The target is a RimI-like ribosomal protein S18 acetylase from Deinococcus: MPALAALMLDAYRGTVDFEEDATLEDARAELQRLMQGEYGTPLLGASRVAVLNGRVVGAVLLTRWGPEAFPFVAFTMTAAAFKGQGIALGAMEAVIAGLSAAGEDCLQLVVTTANTPAVRLYKRLGFQVVPPETPTPETNPTAN

Our starting design is a 68-residue minibinder: QNFSPDHPLLRVSVAAFLERAGVPPDPASLAAFEDEIRRRDEVVARAAGLEDGRAELLSGPNARRAPR

This is the structural model for those sequences.
Amino acid sequence: MPALAALMLDAYRGTVDFEEDATLEDARAELQRLMQGEYGTPLLGASRVAVLNGRVVGAVLLTRWGPEAFPFVAFTMTAAAFKGQGIALGAMEAVIAGLSAAGEDCLQLVVTTANTPAVRLYKRLGFQVVPPETPTPETNPTAN
Amino acid sequence: QNFSPDHPLLRVSVAAFLERAGVPPDPASLAAFEDEIRRRDEVVARAAGLEDGRAELLSGPNARRAPR
Repeated sequence: MPALAALMLDAYRGTVDFEEDATLEDARAELQRLMQGEYGTPLLGASRVAVLNGRVVGAVLLTRWGPEAFPFVAFTMTAAAFKGQGIALGAMEAVIAGLSAAGEDCLQLVVTTANTPAVRLYKRLGFQVVPPETPTPETNPTAN
Repeated sequence: QNFSPDHPLLRVSVAAFLERAGVPPDPASLAAFEDEIRRRDEVVARAAGLEDGRAELLSGPNARRAPR
């Protein structure tokens, strides 16, 4: 528990949406929101953490999101000192293997296209853009 | 949160990923693959094992799911 809050603070501090003065208390409150289902039903059994020398240095936290309740990546986190070392790639690979074992067909996420490293990672994993819903499938019986 | 050209929804097929990785979908092959990932100087564990006391989450950018 404290390790995951510390990781979140370290991974996100100084980003556009995470103030430099954010605290472990802020991180803990946000994890409680996840556990309460504010980002969809938590899927912690399919979620993975990376541990190096007894420290949590990465995490991929899943929920079920959307009308089909598909598995969804709510958060990916890598400790700042360990970025660029394949931590997120390995954790995501482990997540997908675990989802297969659980009988799940797919994994979804939302990424900012300006986040070039993340886009590159997801393309390497085989993620593809989901087109907007086609509004009208026509099983068209125009019989009168 | 809206899905827009700047914040698209992405999806991967689990079966297609495993096929590309050369990993058969049987339980023994999946377990071996996860062990291989662990040996690449990463130790990966289920977050449920860390849930024992409860997990906490910080509000980050909704579109930034991977740290840089």

Let's look at the site. The binder's first strand, Leu9 to Val12, hydrogen-bonds between two target strands, one carrying Leu107 and Leu109, the other Gln128 and Val130. Alongside, two binder helices cover the target helix running through Glu93 and Ala97.

Every structure and outcome here is computed, and nothing comes from an assay. Each step makes one substitution in the parent, the best design so far.

## Step 1: R11V

We begin with R11V, in the binder's first strand. Arg11 lies against target Phe70, Cys106, Gln108 and Val130, and hydrogen-bonds to Gln108. The variant is predicted to bind far less avidly than the parent, which stays. No reliable pose emerges, perhaps because valine lacks both the reach and the polar tip for those contacts.

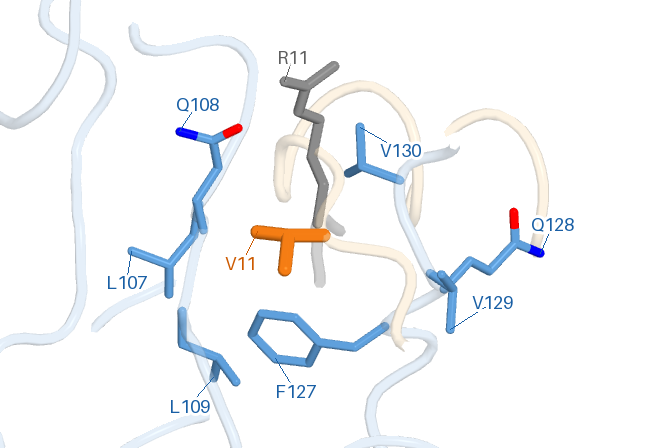
R11V is overlaid on the parent's pose near target Gln108 and Val130, with the old side chain gray, the new one orange and target residues blue. Here and below, any dashes link polar atoms that lie close in one sampled model; the text goes by what most predictions agree on, which may be fewer bonds.

## Step 2: R68K

R68K changes the binder's terminal arginine, which touches target Asn115. The change badly hurts predicted binding and is dropped. The binder's placement becomes uncertain. Lysine keeps the positive charge, so charge alone seems insufficient, though this small contact hardly explains so large a loss.

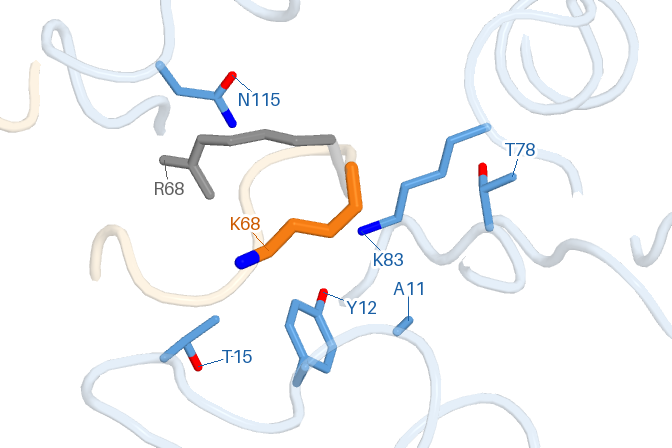
R68K is shown with target residues including Tyr12, Lys83 and Asn115.

## Step 3: R46I

Next is R46I, in the binder's second helix, where Arg46 has no steady target contact. Predicted affinity worsens sharply, and we keep the parent. Ile46 meets target Val49, but in a different pose. A new hydrophobic patch may favor a competing arrangement.

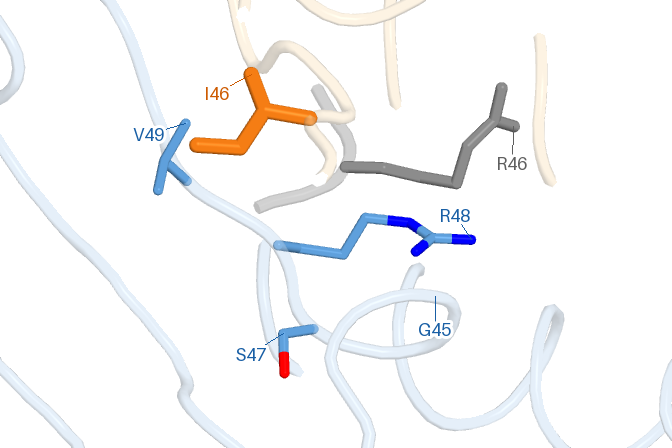
R46I is shown with target Arg48 and Val49.

## Step 4: R20S

In the binder's first helix, R20S replaces an arginine that only grazes target Leu125 and Gly126. This variant is expected to bind far less avidly, so Arg20 stays. No convincing complex forms. Serine is a poorer helix former, which might matter more than the faint contact.

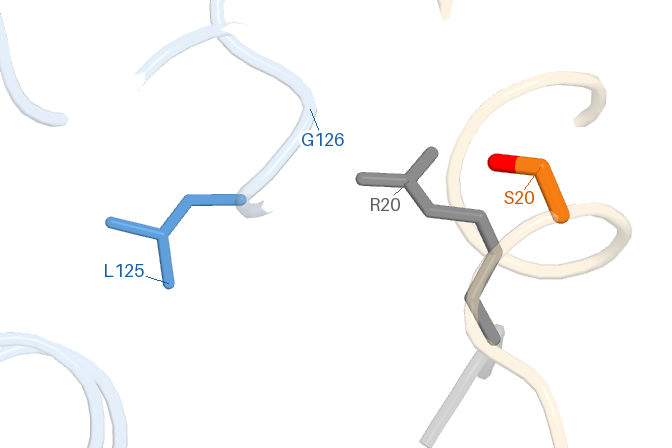
R20S is overlaid on the parent's pose beside target Leu125 and Gly126.

## Step 5: L18S

L18S alters the same helix, where Leu18 just brushes target Ser100. The substitution greatly hurts modelled binding and is set aside. With serine there is no dependable pose. Leucine may support the binder's own fold in a way a small polar residue cannot.

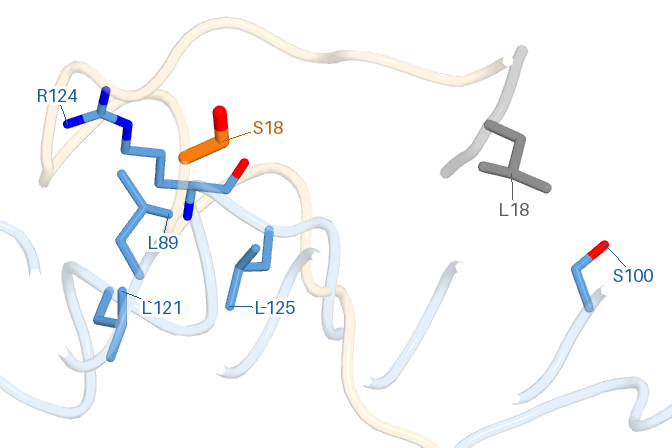
L18S is overlaid on the parent's pose, with target Ser100 and Leu125 among the residues drawn.

## Step 6: L10E

Back in the strand, L10E replaces a leucine nestled among target Leu109, Val111, Tyr122, Phe127, Gln128 and Val129. Computed affinity falls steeply, so Leu10 remains. The variant has no clear placement, plausibly because burying a charge in this mostly hydrophobic pocket is costly.

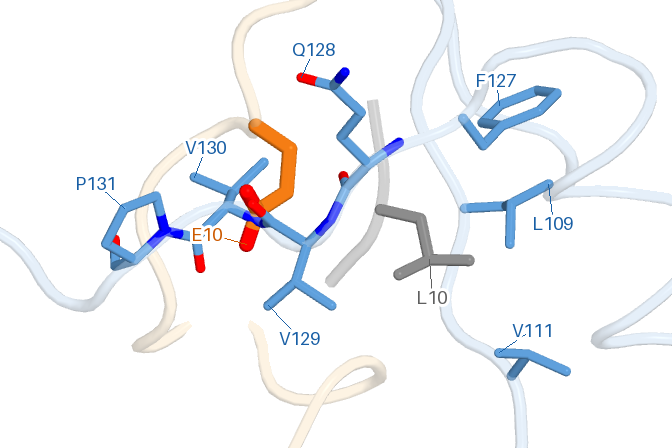
L10E is overlaid on the parent's pose among target Leu109, Val111 and Phe127.

## Step 7: L30I

L30I swaps isomers in the second helix, where Leu30 rests on target Ala97, Ser100 and Ala101. The variant is predicted to bind far less avidly, and we discard it. No trustworthy pose appears. Isoleucine branches next to the backbone, which may suit neither the helix nor this close fit.

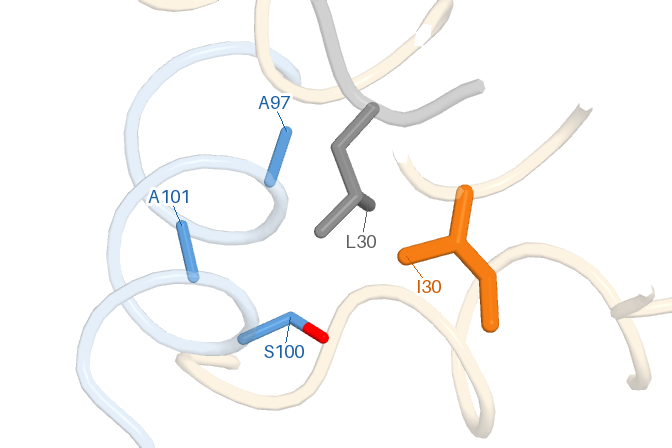
L30I is overlaid on the parent's pose against target Ala97, Ser100 and Ala101.

## Step 8: L9M

L9M changes a strand residue that touches target Gln108 and Val130. It hurts predicted binding, so the parent stands. Met9 keeps those contacts and the backbone bond to Val130, and also reaches target Phe72, Leu109 and Val110 as the pose shifts. The shift, or the cost of ordering a flexible side chain, may outweigh the added contact.

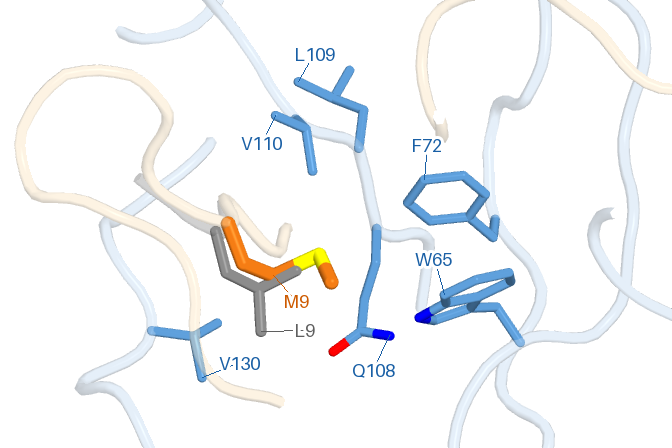
L9M is shown with target Phe72, Gln108, Val110 and Val130.

## Step 9: V12F

Now take V12F. Binder Val12 sits on target Gly126 and Phe127 and shares a backbone hydrogen bond with Leu107. Predicted affinity is much worse, and valine stays. Phe12 adds packing against target Ile96, Leu107 and Leu125, but the pose moves. Binder Arg11, Val14 and Phe17 lose target Phe70, Ile96 and Glu93, respectively, which suggests that the bulky ring displaces its neighbors.

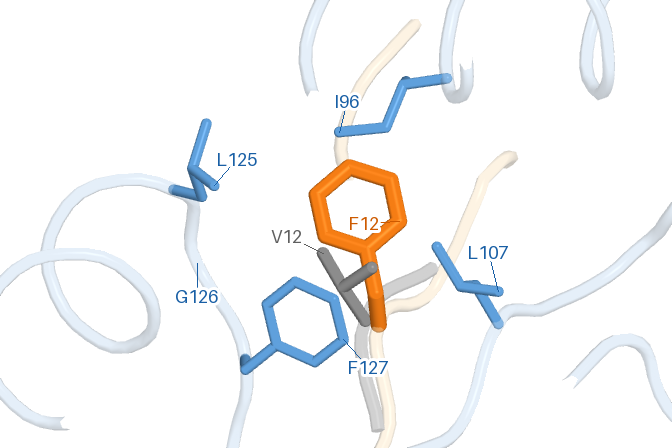
V12F is shown with target Ile96, Leu107, Leu125 and Phe127.

## Step 10: R65E

R65E reverses a charge in the binder's tail, where Arg65 has no lasting target contact. The change severely hurts computed binding and is not kept. The complex becomes ill-defined. Longer-range electrostatics might contribute, but direct contacts offer no explanation.

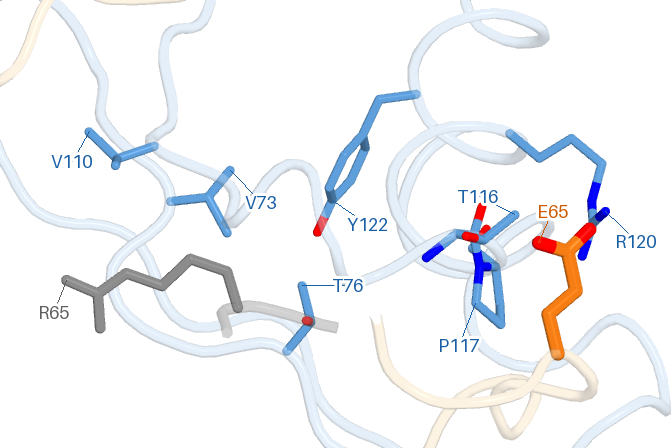
R65E is overlaid on the parent's pose, with target residues including Pro117 and Arg120.

## Step 11: R11Y

R11Y returns us to the binder arginine that hydrogen-bonds to target Gln108 and lies along Phe70, Cys106 and Val130. The variant is expected to bind far less avidly, so we retain arginine. As with valine, no reliable pose results. Neither a small side chain nor an aromatic one seems able to replace arginine's flexible stem and charged tip.

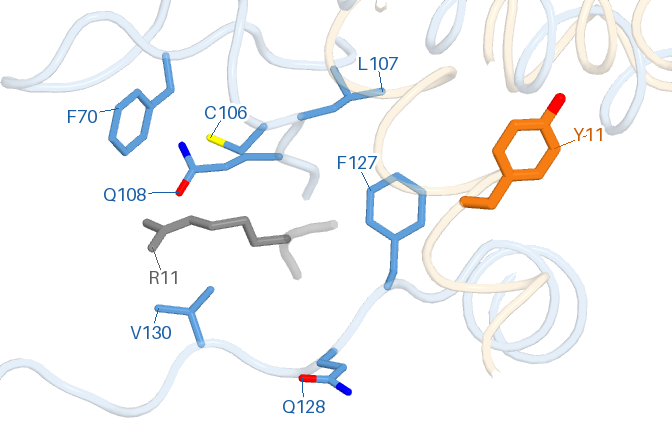
R11Y is overlaid on the parent's pose near target Phe70, Cys106 and Gln108.

## Step 12: P61D

P61D falls in the binder's third helix, where Pro61 has no steady target contact. The change helps predicted binding, and this variant becomes the parent. Asp61 has no steady contact either, but the pose shifts and binder Glu34 gains target Ala97. The benefit looks indirect, perhaps from releasing proline's constraint on the backbone.

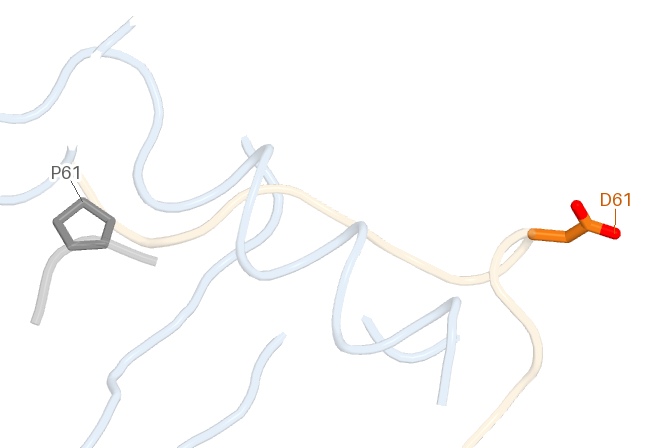
P61D is shown with the old binder overlaid on the new pose and no target residue close enough to draw.

## Step 13: H7T

H7T changes the loop just before the first strand, where His7 leans on target Thr112. Predicted affinity improves greatly, so the new parent carries H7T/P61D. Thr7 only skims target Val110, Val111 and Thr112. As the pose shifts, binder Val44 gains target Phe82 and Gln85, and binder Ala45 gains Leu52. Meanwhile, binder Pro8 loses its backbone bond to target Val111, and binder Phe33 leaves Ala97. The smaller residue may let the second helix settle more fully onto the target.

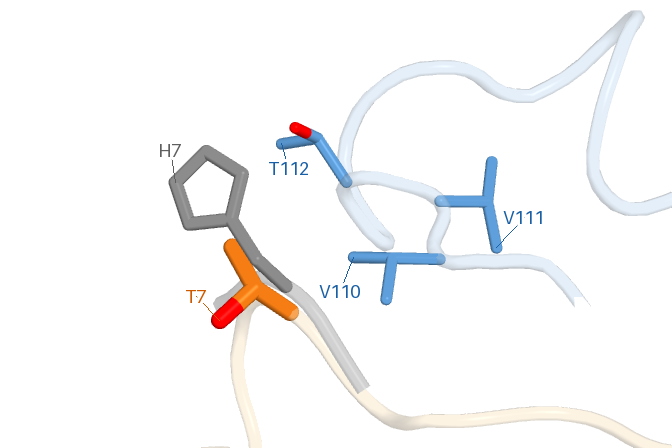
H7T is shown beside target Val110, Val111 and Thr112.

## Step 14: V12I

V12I revisits the binder valine resting on target Gly126 and Phe127. The variant is predicted to bind about as well as the parent, which we keep. Ile12 holds the backbone bond and adds packing against target Ile96, Leu107 and Leu125, as phenylalanine does, but without the losses elsewhere. There seems to be room for an extra carbon, though no clear reward.

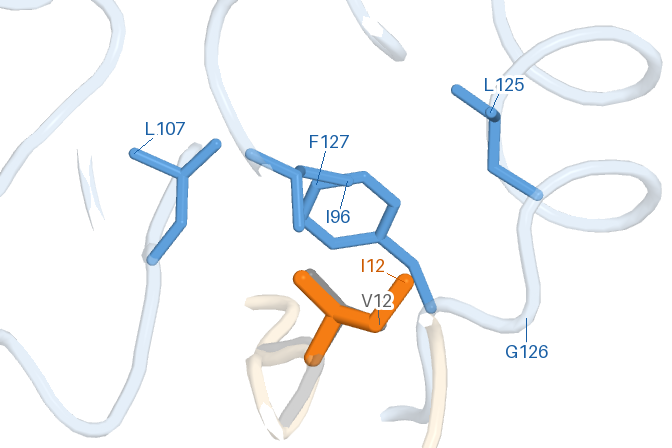
V12I is shown with target Ile96, Leu107, Leu125 and Phe127.

## Step 15: E34A

In the second helix, E34A removes a glutamate that forms a salt bridge with target Arg48 and touches Ala94 and Ala97. This badly hurts modelled binding, so Glu34 stays. Ala34 makes no steady contact, and the pose shifts. Binder Phe33 regains target Ala97, but binder Leu30 loses Ala97, Ser100 and Ala101. The salt bridge probably helps hold this helix in place.

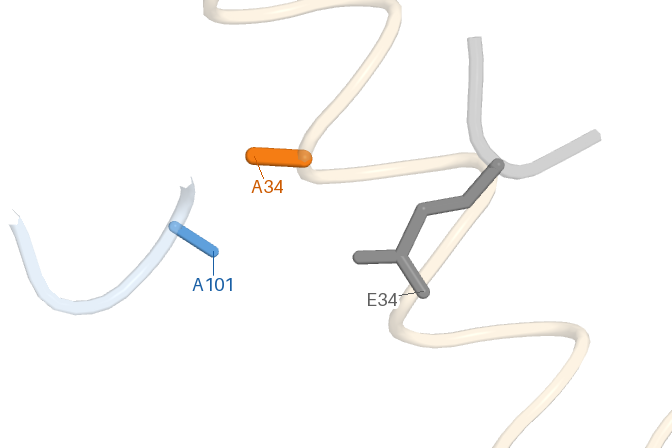
E34A is shown with target Ala101, the old binder overlaid on the new pose.

## Step 16: P8E

P8E replaces a binder loop proline lying against target Thr113 and Val129. Predicted affinity worsens, and proline stays. Glu8 keeps both contacts and restores the backbone bond to target Val111, while binder Thr7 and Phe33 gain target Val110 and Ala97. Farther away, binder Leu50 and Arg64 lose target Leu52 and Leu44. Those losses, or a floppier loop, may outweigh the gains.

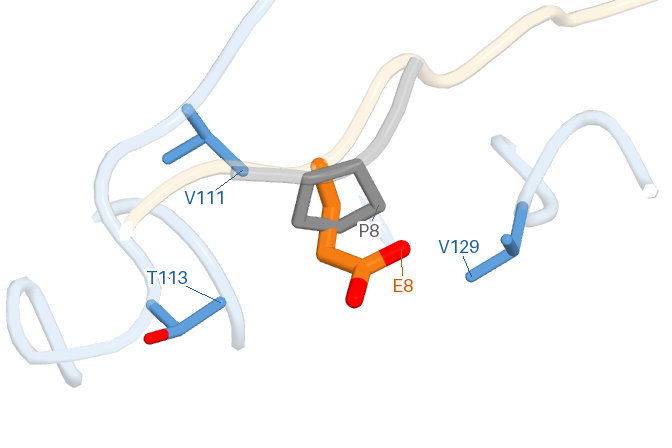
P8E is shown with target Val111, Thr113 and Val129.

## What this target wants

The best design, H7T/P61D, has a confidently modelled interface and is predicted to bind far better than the start: QNFSPDTPLLRVSVAAFLERAGVPPDPASLAAFEDEIRRRDEVVARAAGLEDGRAELLSGDNARRAPR

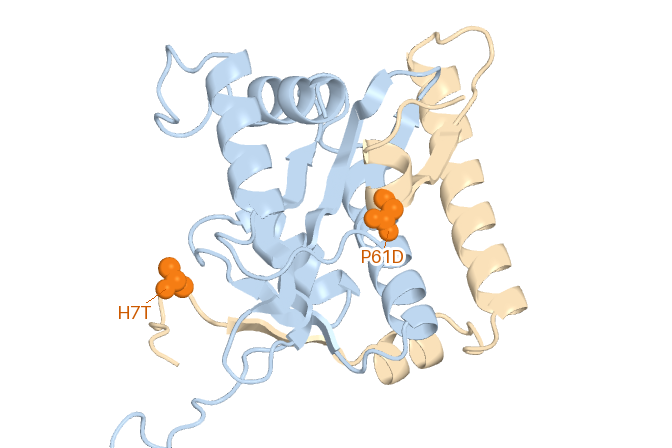
The whole final complex shows the target in pale blue, the binder in pale orange and the H7T/P61D side chains as orange spheres.

So what do the predictions favor? At the center, they favor a binder strand hydrogen-bonded to the target on both sides. It carries leucine at 9, a hydrophobic Leu10 in the pocket by target Tyr122 and Phe127, Arg11 reaching target Gln108, and valine or isoleucine at 12.

Along the target helix, they favor binder Leu30 and an acidic Glu34 paired with target Arg48. Binder Val14, Phe17, Phe33 and Ile37 add hydrophobic packing, and Arg40 pairs with target Glu93, though no step tests these. In the final model the interface also extends through binder Val44 to a second strand, whose Glu56 and Leu58 bond to the backbone of target Val51 and Val49.

At the edges, the predictions prefer threonine at binder position 7, proline at 8 and aspartate at 61, which in the final pose meets target Leu44. They also favor keeping binder Leu18 and the arginines at 20, 46, 65 and 68 over the replacements tried, despite little or no starting contact. They argue against a charge at 10, an aromatic ring at 11 or 12, isoleucine at 30 and loss of the salt bridge at 34. And they caution us against trusting added local contacts without checking what happens to the rest of the interface.